A phenylalanine on a loop of the target, the T6SS immunity protein Tdi1 C-terminal domain-containing protein, offers a binder an aromatic surface to pack against. Beside it, the site extends over a set of strands that mix small side chains with acidic ones. The binder examined here is a nanobody of 112 residues, numbered sequentially along its chain rather than by an antibody scheme. All structures and reported effects on binding come from computation, not experiment.

Target sequence: MTRTIGIDFSFTHPVDVSDTVHTLIKGGMTPLCDGALLYLIDEDGLFNWQKTSPSTLAEVLTEMGNRRWADRTVGMSLLFPGAERDFGGDLLFHPGRTCLSYAITINAKRLPNSIFCDMGWYLQRLVPSLEPLGLSEVETQDSP

Starting nanobody: EVQLVESGGGLVQAGGSLRLSCVASGITFGLNRVAWYRQPPGNERDWVATIISRKIKEADSVKGRFTVSRDNAKNTLYLQMNSLEPEDTATYYCWDFWRRIWGQGTLVTVSS

In silico complex, binder last:
């Protein structure tokens, strides 16, 4: 049974897509998913994710931040490197860019002997990176 | 397992009002990351409004006229539409971001 695990971040003002992703990468995350970038620019409202070469990261982030997508969801898969396998999930920038969601969908890091996510591990690494961008609220979910 | 069902659509004259509902079944925890989208005939689905946790955002084209709300005890998302215009004619869909599911849609037709 797949659990719904993730974190919502709210900001006092709109964040810049490219700056946010670069900040998270500097904080230790990677946009590489099995040698590719996985991203979303939801042009038609059908939420079809796209795959491209890692060499296009700068161009993808620039386009994700284009004002013409301000009323669309954009996103990128961002992972934490692991010893055996990477883990993490999808970062979504919601319309208006004052709310982001990080869906923990890949190899969720769990508490010892538990079905629950080690949410503290994620928060300790995500909050310091996001706080300088105007982070004002954090809400977590770990539910059936 | 999880299903979203929209209702409340219909034919209404310009200047009128409608209230749409989206009821979720098969979930044990509320609708926390949800949105209303609309698809005008022959067009793409356009964003209308989003609720992420307790933060609400509406598209500029509907701001002041549409109000989104949620009743998690009933697993229901609402869209109150006032001052309707012919340009609001569309099939209205609810979307759950994390579960990645759509409802079947409910048609709203605004006549002049």
């Amino acid at each position: 049974m797949t659990r719904t695990i993730g974190i919502d971040f709210s900001f006092t003002h709109p964040v810049d897509v490219s700056d946010t992703v670069h900040t998270l990468i500097k904080g230790g995350m990677t946009p590489l998913c099995d040698g590719a970038l996985l991203y979303l620019i939801d042009e038609d409202g059908l939420f079809n994710w796209q795959k491209t070469s890692p060499s296009t990261l700068a161009e993808v982030l620039t386009e994700m931040g284009n004002r013409r997508w301000a009323d669309r969801t954009v996103g990128m898969s961002l992972l934490f490197p692991g010893a055996e396998r990477d883990f993490g999930g999808d970062l979504l920038f919601h319309p208006g860019r004052t709310c982001l969601s990080y869906a923990i969908t890949i190899n969720a890091k769990r508490l010892p002997n538990s079905i629950f996510c080690d949410m503290g591990w994620y928060l300790q690494r995500l909050v310091p990176s996001l706080e300088p961008l105007g982070l004002s609220e954090v809400e977590t979910q770990d539910s059936p | 397992e999880v299903q979203l069902v929209e209702s409340g659509g219909g034919l209404v004259q310009a200047g009128g009002s409608l209230r749409l509902s989206c009821v979720a079944s098969g979930i044990t925890f509320g609708l926390n990351r949800v949105a209303w989208y609309r698809q005008p005939p022959g067009n793409e689905r356009d964003w209308v409004a989003t609720i992420i946790s307790r933060k609400i955002k509406e598209a500029d084209s509907v701001k002041g006229r549409f109000t989104v709300s949620r009743d998690n005890a009933k697993n229901t998302l609402y869209l109150q539409m006032n001052s309707l215009e012919p340009e609001d004619t569309a099939t209205y869909y609810c979307w759950d971001f994390w579960r990645r599911i759509w409802g079947q849609g409910t048609l709203v037709t605004v006549s002049s």

In the starting model, nanobody framework residues Y37 and W102 and CDR3 residues W95 and F97 gather around that phenylalanine, target F47. The nanobody's W98 lies on the strands, while its basic residues pair with target D8, D90 and E137. Every mutation below is made in the nanobody, and each candidate is compared with the parent sequence, meaning the best design up to that point.

## Candidate 1: R33K/R100T

For binding to the target, R33K/R100T is predicted to be very harmful. In the parent, R33 of CDR1 forms a salt bridge with target D8 and a hydrogen bond with target Q141, and R100 of CDR3 pairs with target D90. Lysine keeps the charge with fewer hydrogen-bond donors, whereas threonine gives up both charge and reach. The variant cannot be placed reliably on the target, so its contacts are unknown and neither mutation can be singled out. Both are discarded.

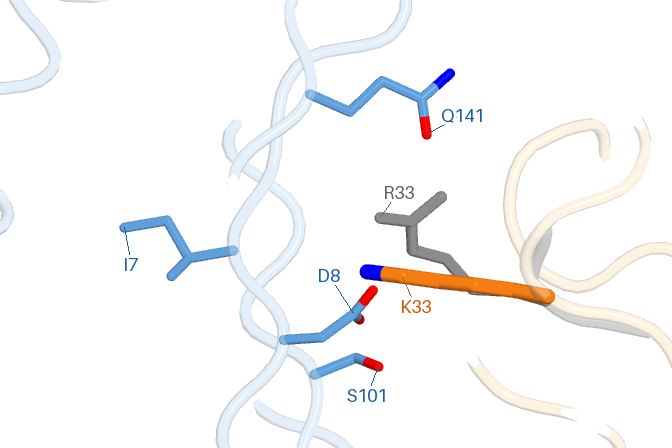
R33K laid onto the parent's pose, with the old side chain in gray, the new one in orange and target I7, D8, S101 and Q141 in blue. The close-ups each come from a single predicted structure, whose polar contacts are dashed; the discussion ignores those that don't recur across predictions.

## Candidate 2: F29G/S53R/W98Y

With F29G/S53R/W98Y in place, the target is predicted to be engaged better than by the parent. In CDR1, F29 packs against target S143, and the glycine replacing it makes a backbone hydrogen bond to target Q141. In CDR2, the serine's hydrogen bond to target E139 gives way to an arginine that forms salt bridges with D8 and E139 and bonds to the T140 backbone, a natural match for this acidic patch.

In CDR3, Y98 keeps the tryptophan's packing on target T4, G6, S101 and A103, gives up I5 and Q141, and adds hydrogen bonds to the backbone of I7 and Y102. Any of these changes could contribute, and all three mutations pass into the new parent.

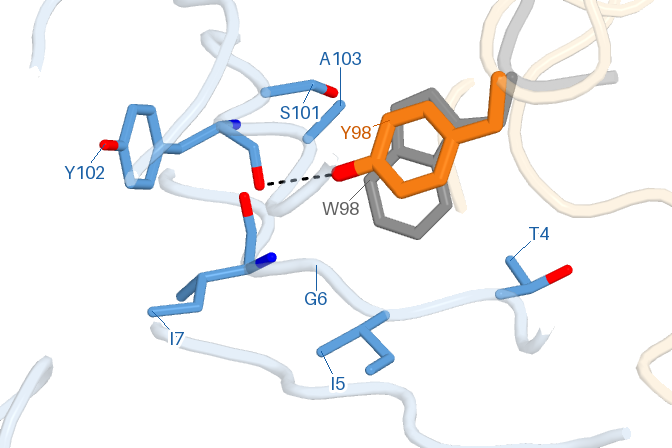
W98Y among target T4, I5, G6, I7, S101, Y102 and A103.

## Candidate 3: I52V/K57M

The I52V/K57M variant's engagement with the target likely intensifies, according to the prediction. Both positions lie in CDR2. The smaller V52 retains the isoleucine's packing on target D8, H94 and C99. K57 only grazes target P95 and G96, whereas M57 settles against H94 and C99, where a flexible nonpolar chain plausibly fits better than a charged one. Elsewhere, nanobody Y37 gains a hydrogen bond to target D42, while R53 and R54 lose their links to target T140 and E137, respectively. The pair is carried forward, with the credit undivided.

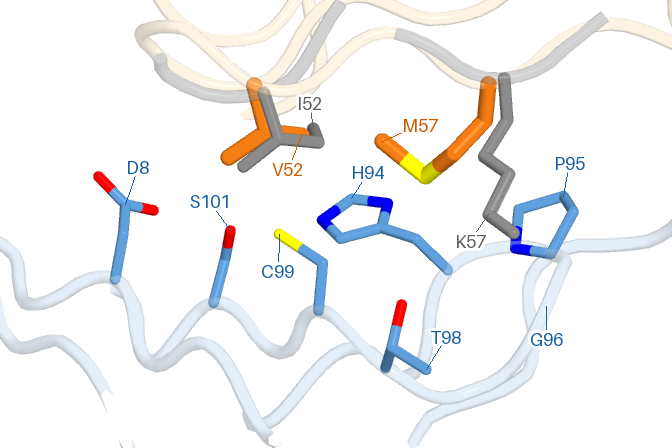
I52V/K57M beside target D8, H94, P95, G96 and C99.

## Candidate 4: R33V

R33V is predicted to be highly beneficial for binding. This CDR1 mutation removes a salt bridge with target D8 and a hydrogen bond with Q141, leaving a valine that only brushes target D8, H94 and S101. Nanobody Y98 now hydrogen-bonds to target D8 and the I7 backbone instead of the Y102 backbone. Nanobody R53 recovers its bond to target T140 but loses its salt bridge with E139, and the Y37 bond to target D42 disappears.

One interpretation is that a long cation at position 33 crowds R53 and Y98 around target D8, and that a short side chain relieves them. A salt bridge can evidently be worth less than the space it occupies. V33 joins the parent sequence.

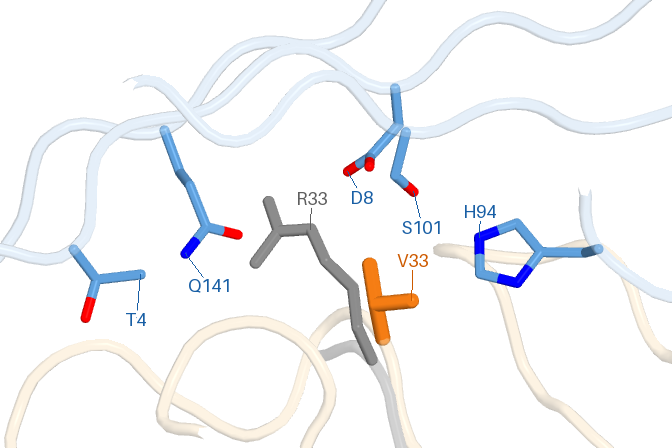
R33V near target D8, H94, S101 and Q141.

## Candidate 5: F97I/R100K

With F97I/R100K in CDR3, the modelled binder engages the target about as well as the parent does. F97 spans target F47, T73, L92 and H94, of which the smaller isoleucine retains only H94. K100 preserves the salt bridge to target D90, as its charge would suggest. The contacts do not explain why the lost packing costs so little. The parent is retained.

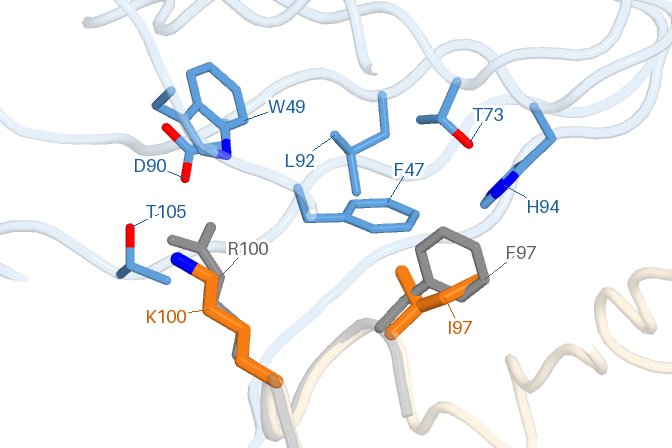
F97I/R100K with target F47, T73, D90, L92 and H94.

## Candidate 6: Y98W

The Y98W variant's predicted engagement with the target fades sharply. Restoring tryptophan to this CDR3 position keeps the hydrogen bond to target D8 and extends the packing to S101 and Q141, but loses the bond to the I7 backbone. Despite some new polar contacts in CDR2, the nanobody also loses the packing of F97 on target F47, the packing of R45 on target G45, and the salt bridge from K55 to target E137.

The larger ring may fit the strands only by shifting its neighbours. This isolated reversal shows that the predictions prefer tyrosine in the current background, and Y98 stays.

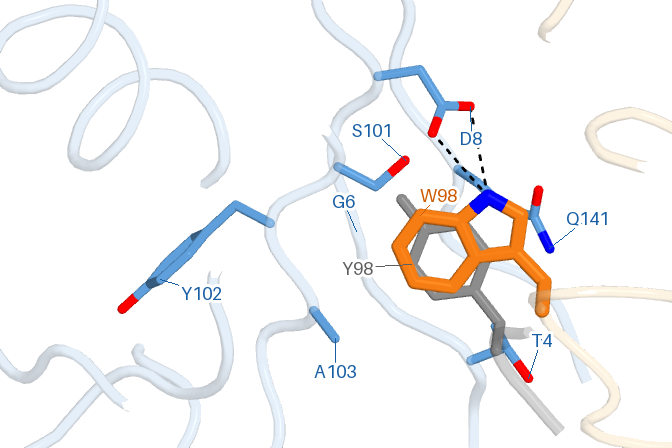
Y98W against target T4, G6, D8, S101, A103 and Q141.

## Candidate 7: V34A/F97I/Y98F

In the prediction, V34A/F97I/Y98F is detrimental to binding. Position 34 of CDR1 makes no lasting target contact with either residue, and I97 keeps target L92 and H94 while losing F47 and T73. F98 packs on target G6, L92, S101 and A103 but, lacking a hydroxyl, loses the bonds to I7 and D8. Framework R45 also loses its backbone pairing with target D44. Since F97I is tolerated in candidate 5, the missing hydroxyl is a reasonable suspect, although V34A could act through the nanobody's fold. None is kept.

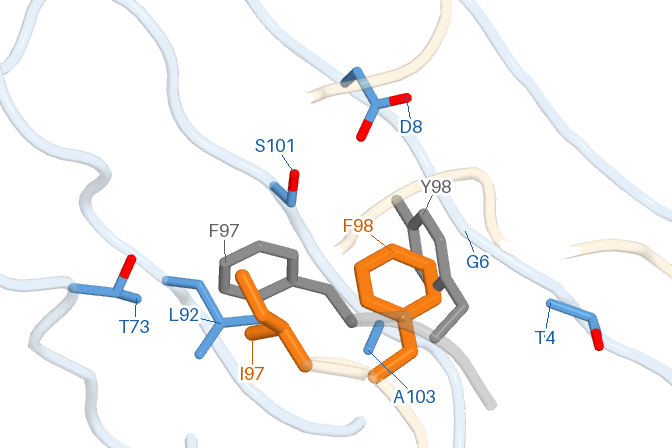
Y98F/F97I with target T4, G6, D8, T73, L92, S101 and A103.

## Candidate 8: Y98H/R100I

Carrying Y98H/R100I, the nanobody is expected to engage the target less well than the parent. Histidine still hydrogen-bonds to target D8 and packs on G6 and A103, but its shorter ring loses T4 and the I7 backbone. The nonpolar I100 cannot pair with target D90 and finds no other stable partner. Nanobody R53 regains its salt bridge to target E139, while K55 loses its own to E137. Either CDR3 mutation could account for the decline, and the parent is unchanged.

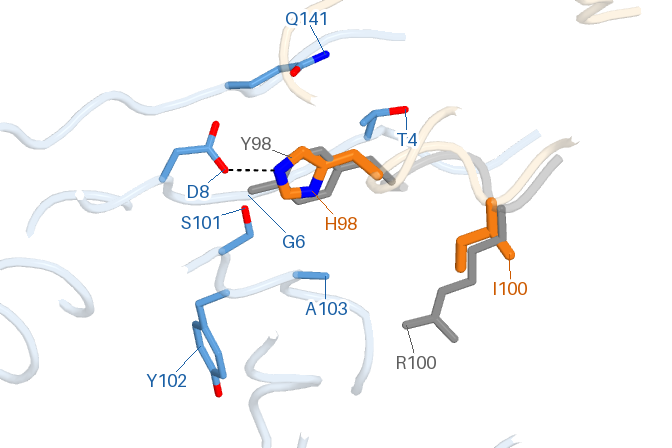
Y98H/R100I, with target T4, G6, D8, S101 and A103 drawn.

## Candidate 9: F97T/Y98N/R100H

Engagement by the F97T/Y98N/R100H variant likely falls steeply, as modelled. T97 makes only glancing contact with target L92 and H94. N98 exchanges all the tyrosine's interactions for a hydrogen bond to target Q141, and H100, shorter and mostly neutral, does not hold target D90. Removing both aromatic rings and the charge probably leaves this part of CDR3 with too little to grip, though the separate costs are unknown. The candidate is set aside.

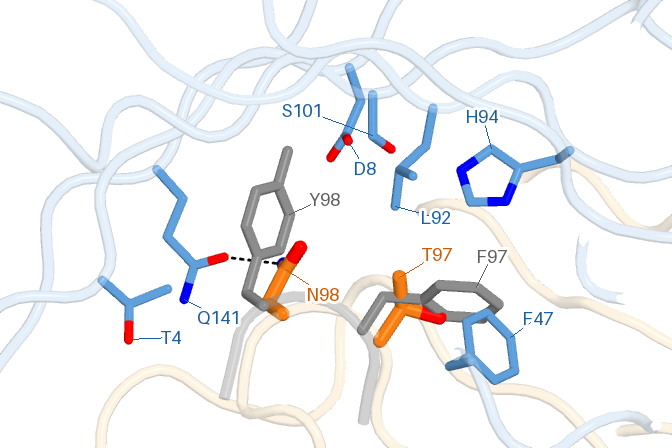
Y98N/F97T near target T4, D8, F47, L92, H94 and Q141.

## Candidate 10: E58Y/F97I/R100K

For computed binding, E58Y/F97I/R100K is harmful. Position 58 of CDR2 has no persistent target contact before or after, and I97 again packs only on target H94. This time, however, K100 fails to maintain the salt bridge with target D90. Because E58Y is the sole difference from the neutral candidate 5, it appears unfavorable in this combination, by an indirect route that the contacts do not reveal. The parent stands.

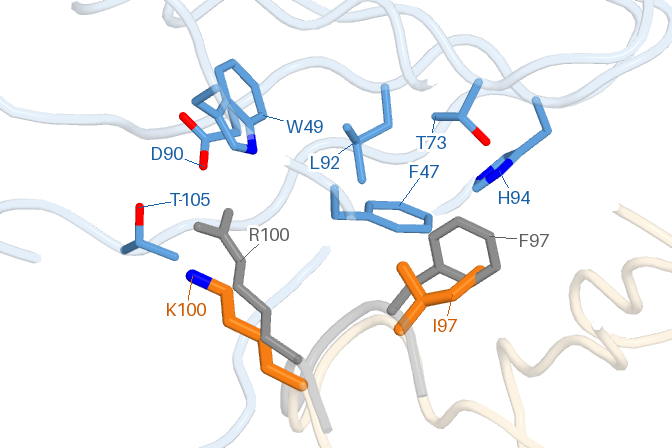
F97I/R100K in the E58Y variant, with target F47, T73, D90, L92 and H94.

## Candidate 11: R53K/F97L/R100P

With R53K/F97L/R100P in place, predicted engagement is far worse than the parent's. K53 in CDR2 keeps the salt bridge to target D8 and the packing on E139, but loses the bond to the T140 backbone. In CDR3, L97 retains only target L92, and P100 abandons target D90. Proline also restricts the backbone and could distort the loop, although its effect is not isolated here. These mutations are not carried forward.

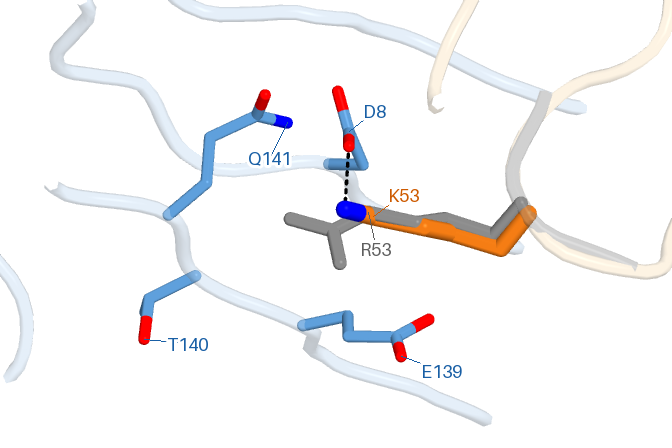
R53K facing target D8, E139, T140 and Q141.

## Candidate 12: T28I

The T28I variant's modelled engagement likely remains steady. T28 in CDR1 makes marginal contact with P144, the target's last residue, and isoleucine turns this into hydrophobic packing. Such a contact at a chain end may be too peripheral to matter. The parent keeps T28.

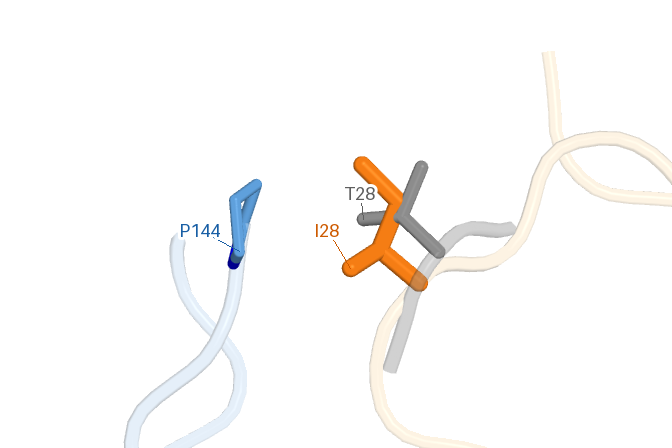
T28I next to target P144.

## Candidate 13: R53Y

R53Y is predicted to be inconsequential for binding. The tyrosine in CDR2 still packs on target D8 and E139, and a hydrogen bond to Q141 replaces the arginine's links to D8 and the T140 backbone. Positive charge therefore seems dispensable here if a large polar side chain covers the same surface. Nanobody Y98 also loses its bond to target I7 with no net penalty, so that bond alone is unlikely to explain the preference for tyrosine at position 98. R53 remains.

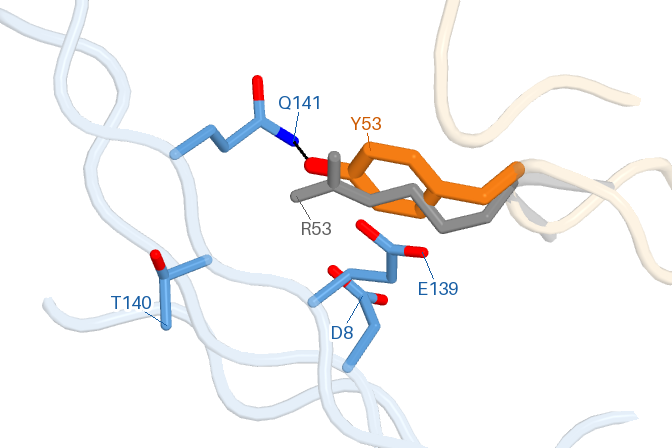
R53Y over target D8, E139, T140 and Q141.

## Candidate 14: R53H/R99Q/R100Y

With R53H/R99Q/R100Y, the target is predicted to be held less well than by the parent. H53 in CDR2 packs on target D8 and E139, with a hydrogen bond to D8 in place of the salt bridge. In CDR3, Q99 bonds to target T4, which the arginine scarcely reaches, and Y100 hydrogen-bonds to target D90. Nanobody Y98 loses its bond to target I7. Neutral hydrogen bonds may not make up for removing three positive charges opposite an acidic surface, and the candidate is dropped.

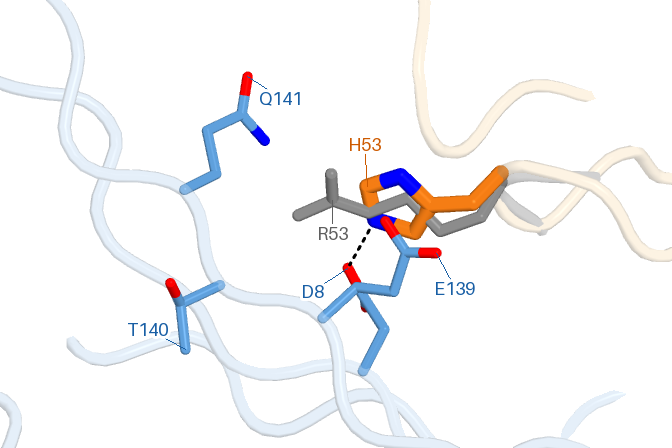
R53H alongside target D8, E139, T140 and Q141.

## Candidate 15: M57T

Predicted engagement by the M57T variant stays about level. The methionine in CDR2 packs on target C99, whereas threonine only skims target P95, G96 and T98. The C99 contact from this position thus seems to contribute little, which cautions against crediting it for the gain in candidate 3. M57 is retained.

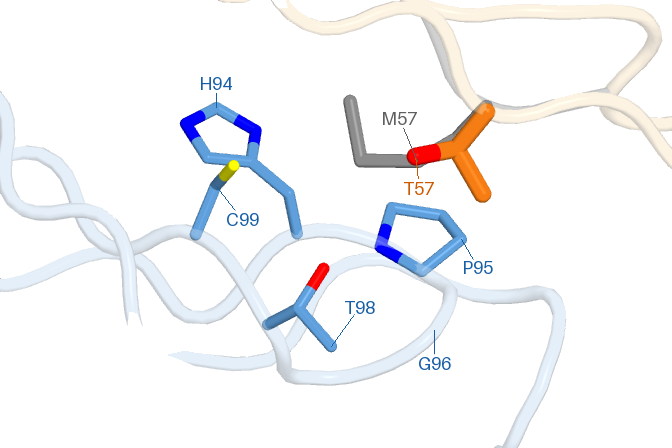
M57T near target H94, P95, G96, T98 and C99.

## The resulting design

The best design overall is candidate 4, which carries F29G/R33V/I52V/S53R/K57M/W98Y. It is predicted to bind far better than the starting nanobody, and its interface is modelled with confidence.

Final nanobody: EVQLVESGGGLVQAGGSLRLSCVASGITGGLNVVAWYRQPPGNERDWVATIVRRKIMEADSVKGRFTVSRDNAKNTLYLQMNSLEPEDTATYYCWDFYRRIWGQGTLVTVSS

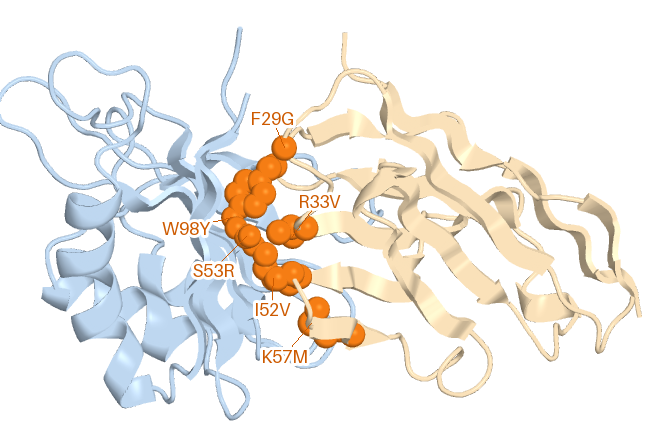
The final complex, with the target in pale blue, the nanobody in pale orange and the side chains that differ from the start as orange spheres.

## What the target asks of a binder

The predictions favor a carefully fitted group of side chains around target D8. Binder position 98 does best with tyrosine, which lies over target T4, G6 and A103 and offers a hydroxyl for hydrogen bonding. Position 33 does much better with a small valine than with arginine. Position 53 accepts a large polar residue, arginine or tyrosine, across target D8 and E139, while V52 packs against target D8, H94 and C99.

Around target F47, the model places binder Y37, W95, F97 and W102, with framework R45 and D46 holding target D44 and R72, respectively. Of these only F97 is varied, and isoleucine is tolerated there in one combination. A cation at binder position 100 appears to suit target D90, since every candidate without that pairing fares worse, although always with other mutations present. Positions 28 and 57 are more permissive.

The predictions argue against tryptophan at position 98, a long cation at position 33, and stripping CDR3 of its aromatic rings and positive charge together. They also give no reason to add contacts for their own sake, because a side chain that touches more of this target can still fit it less well.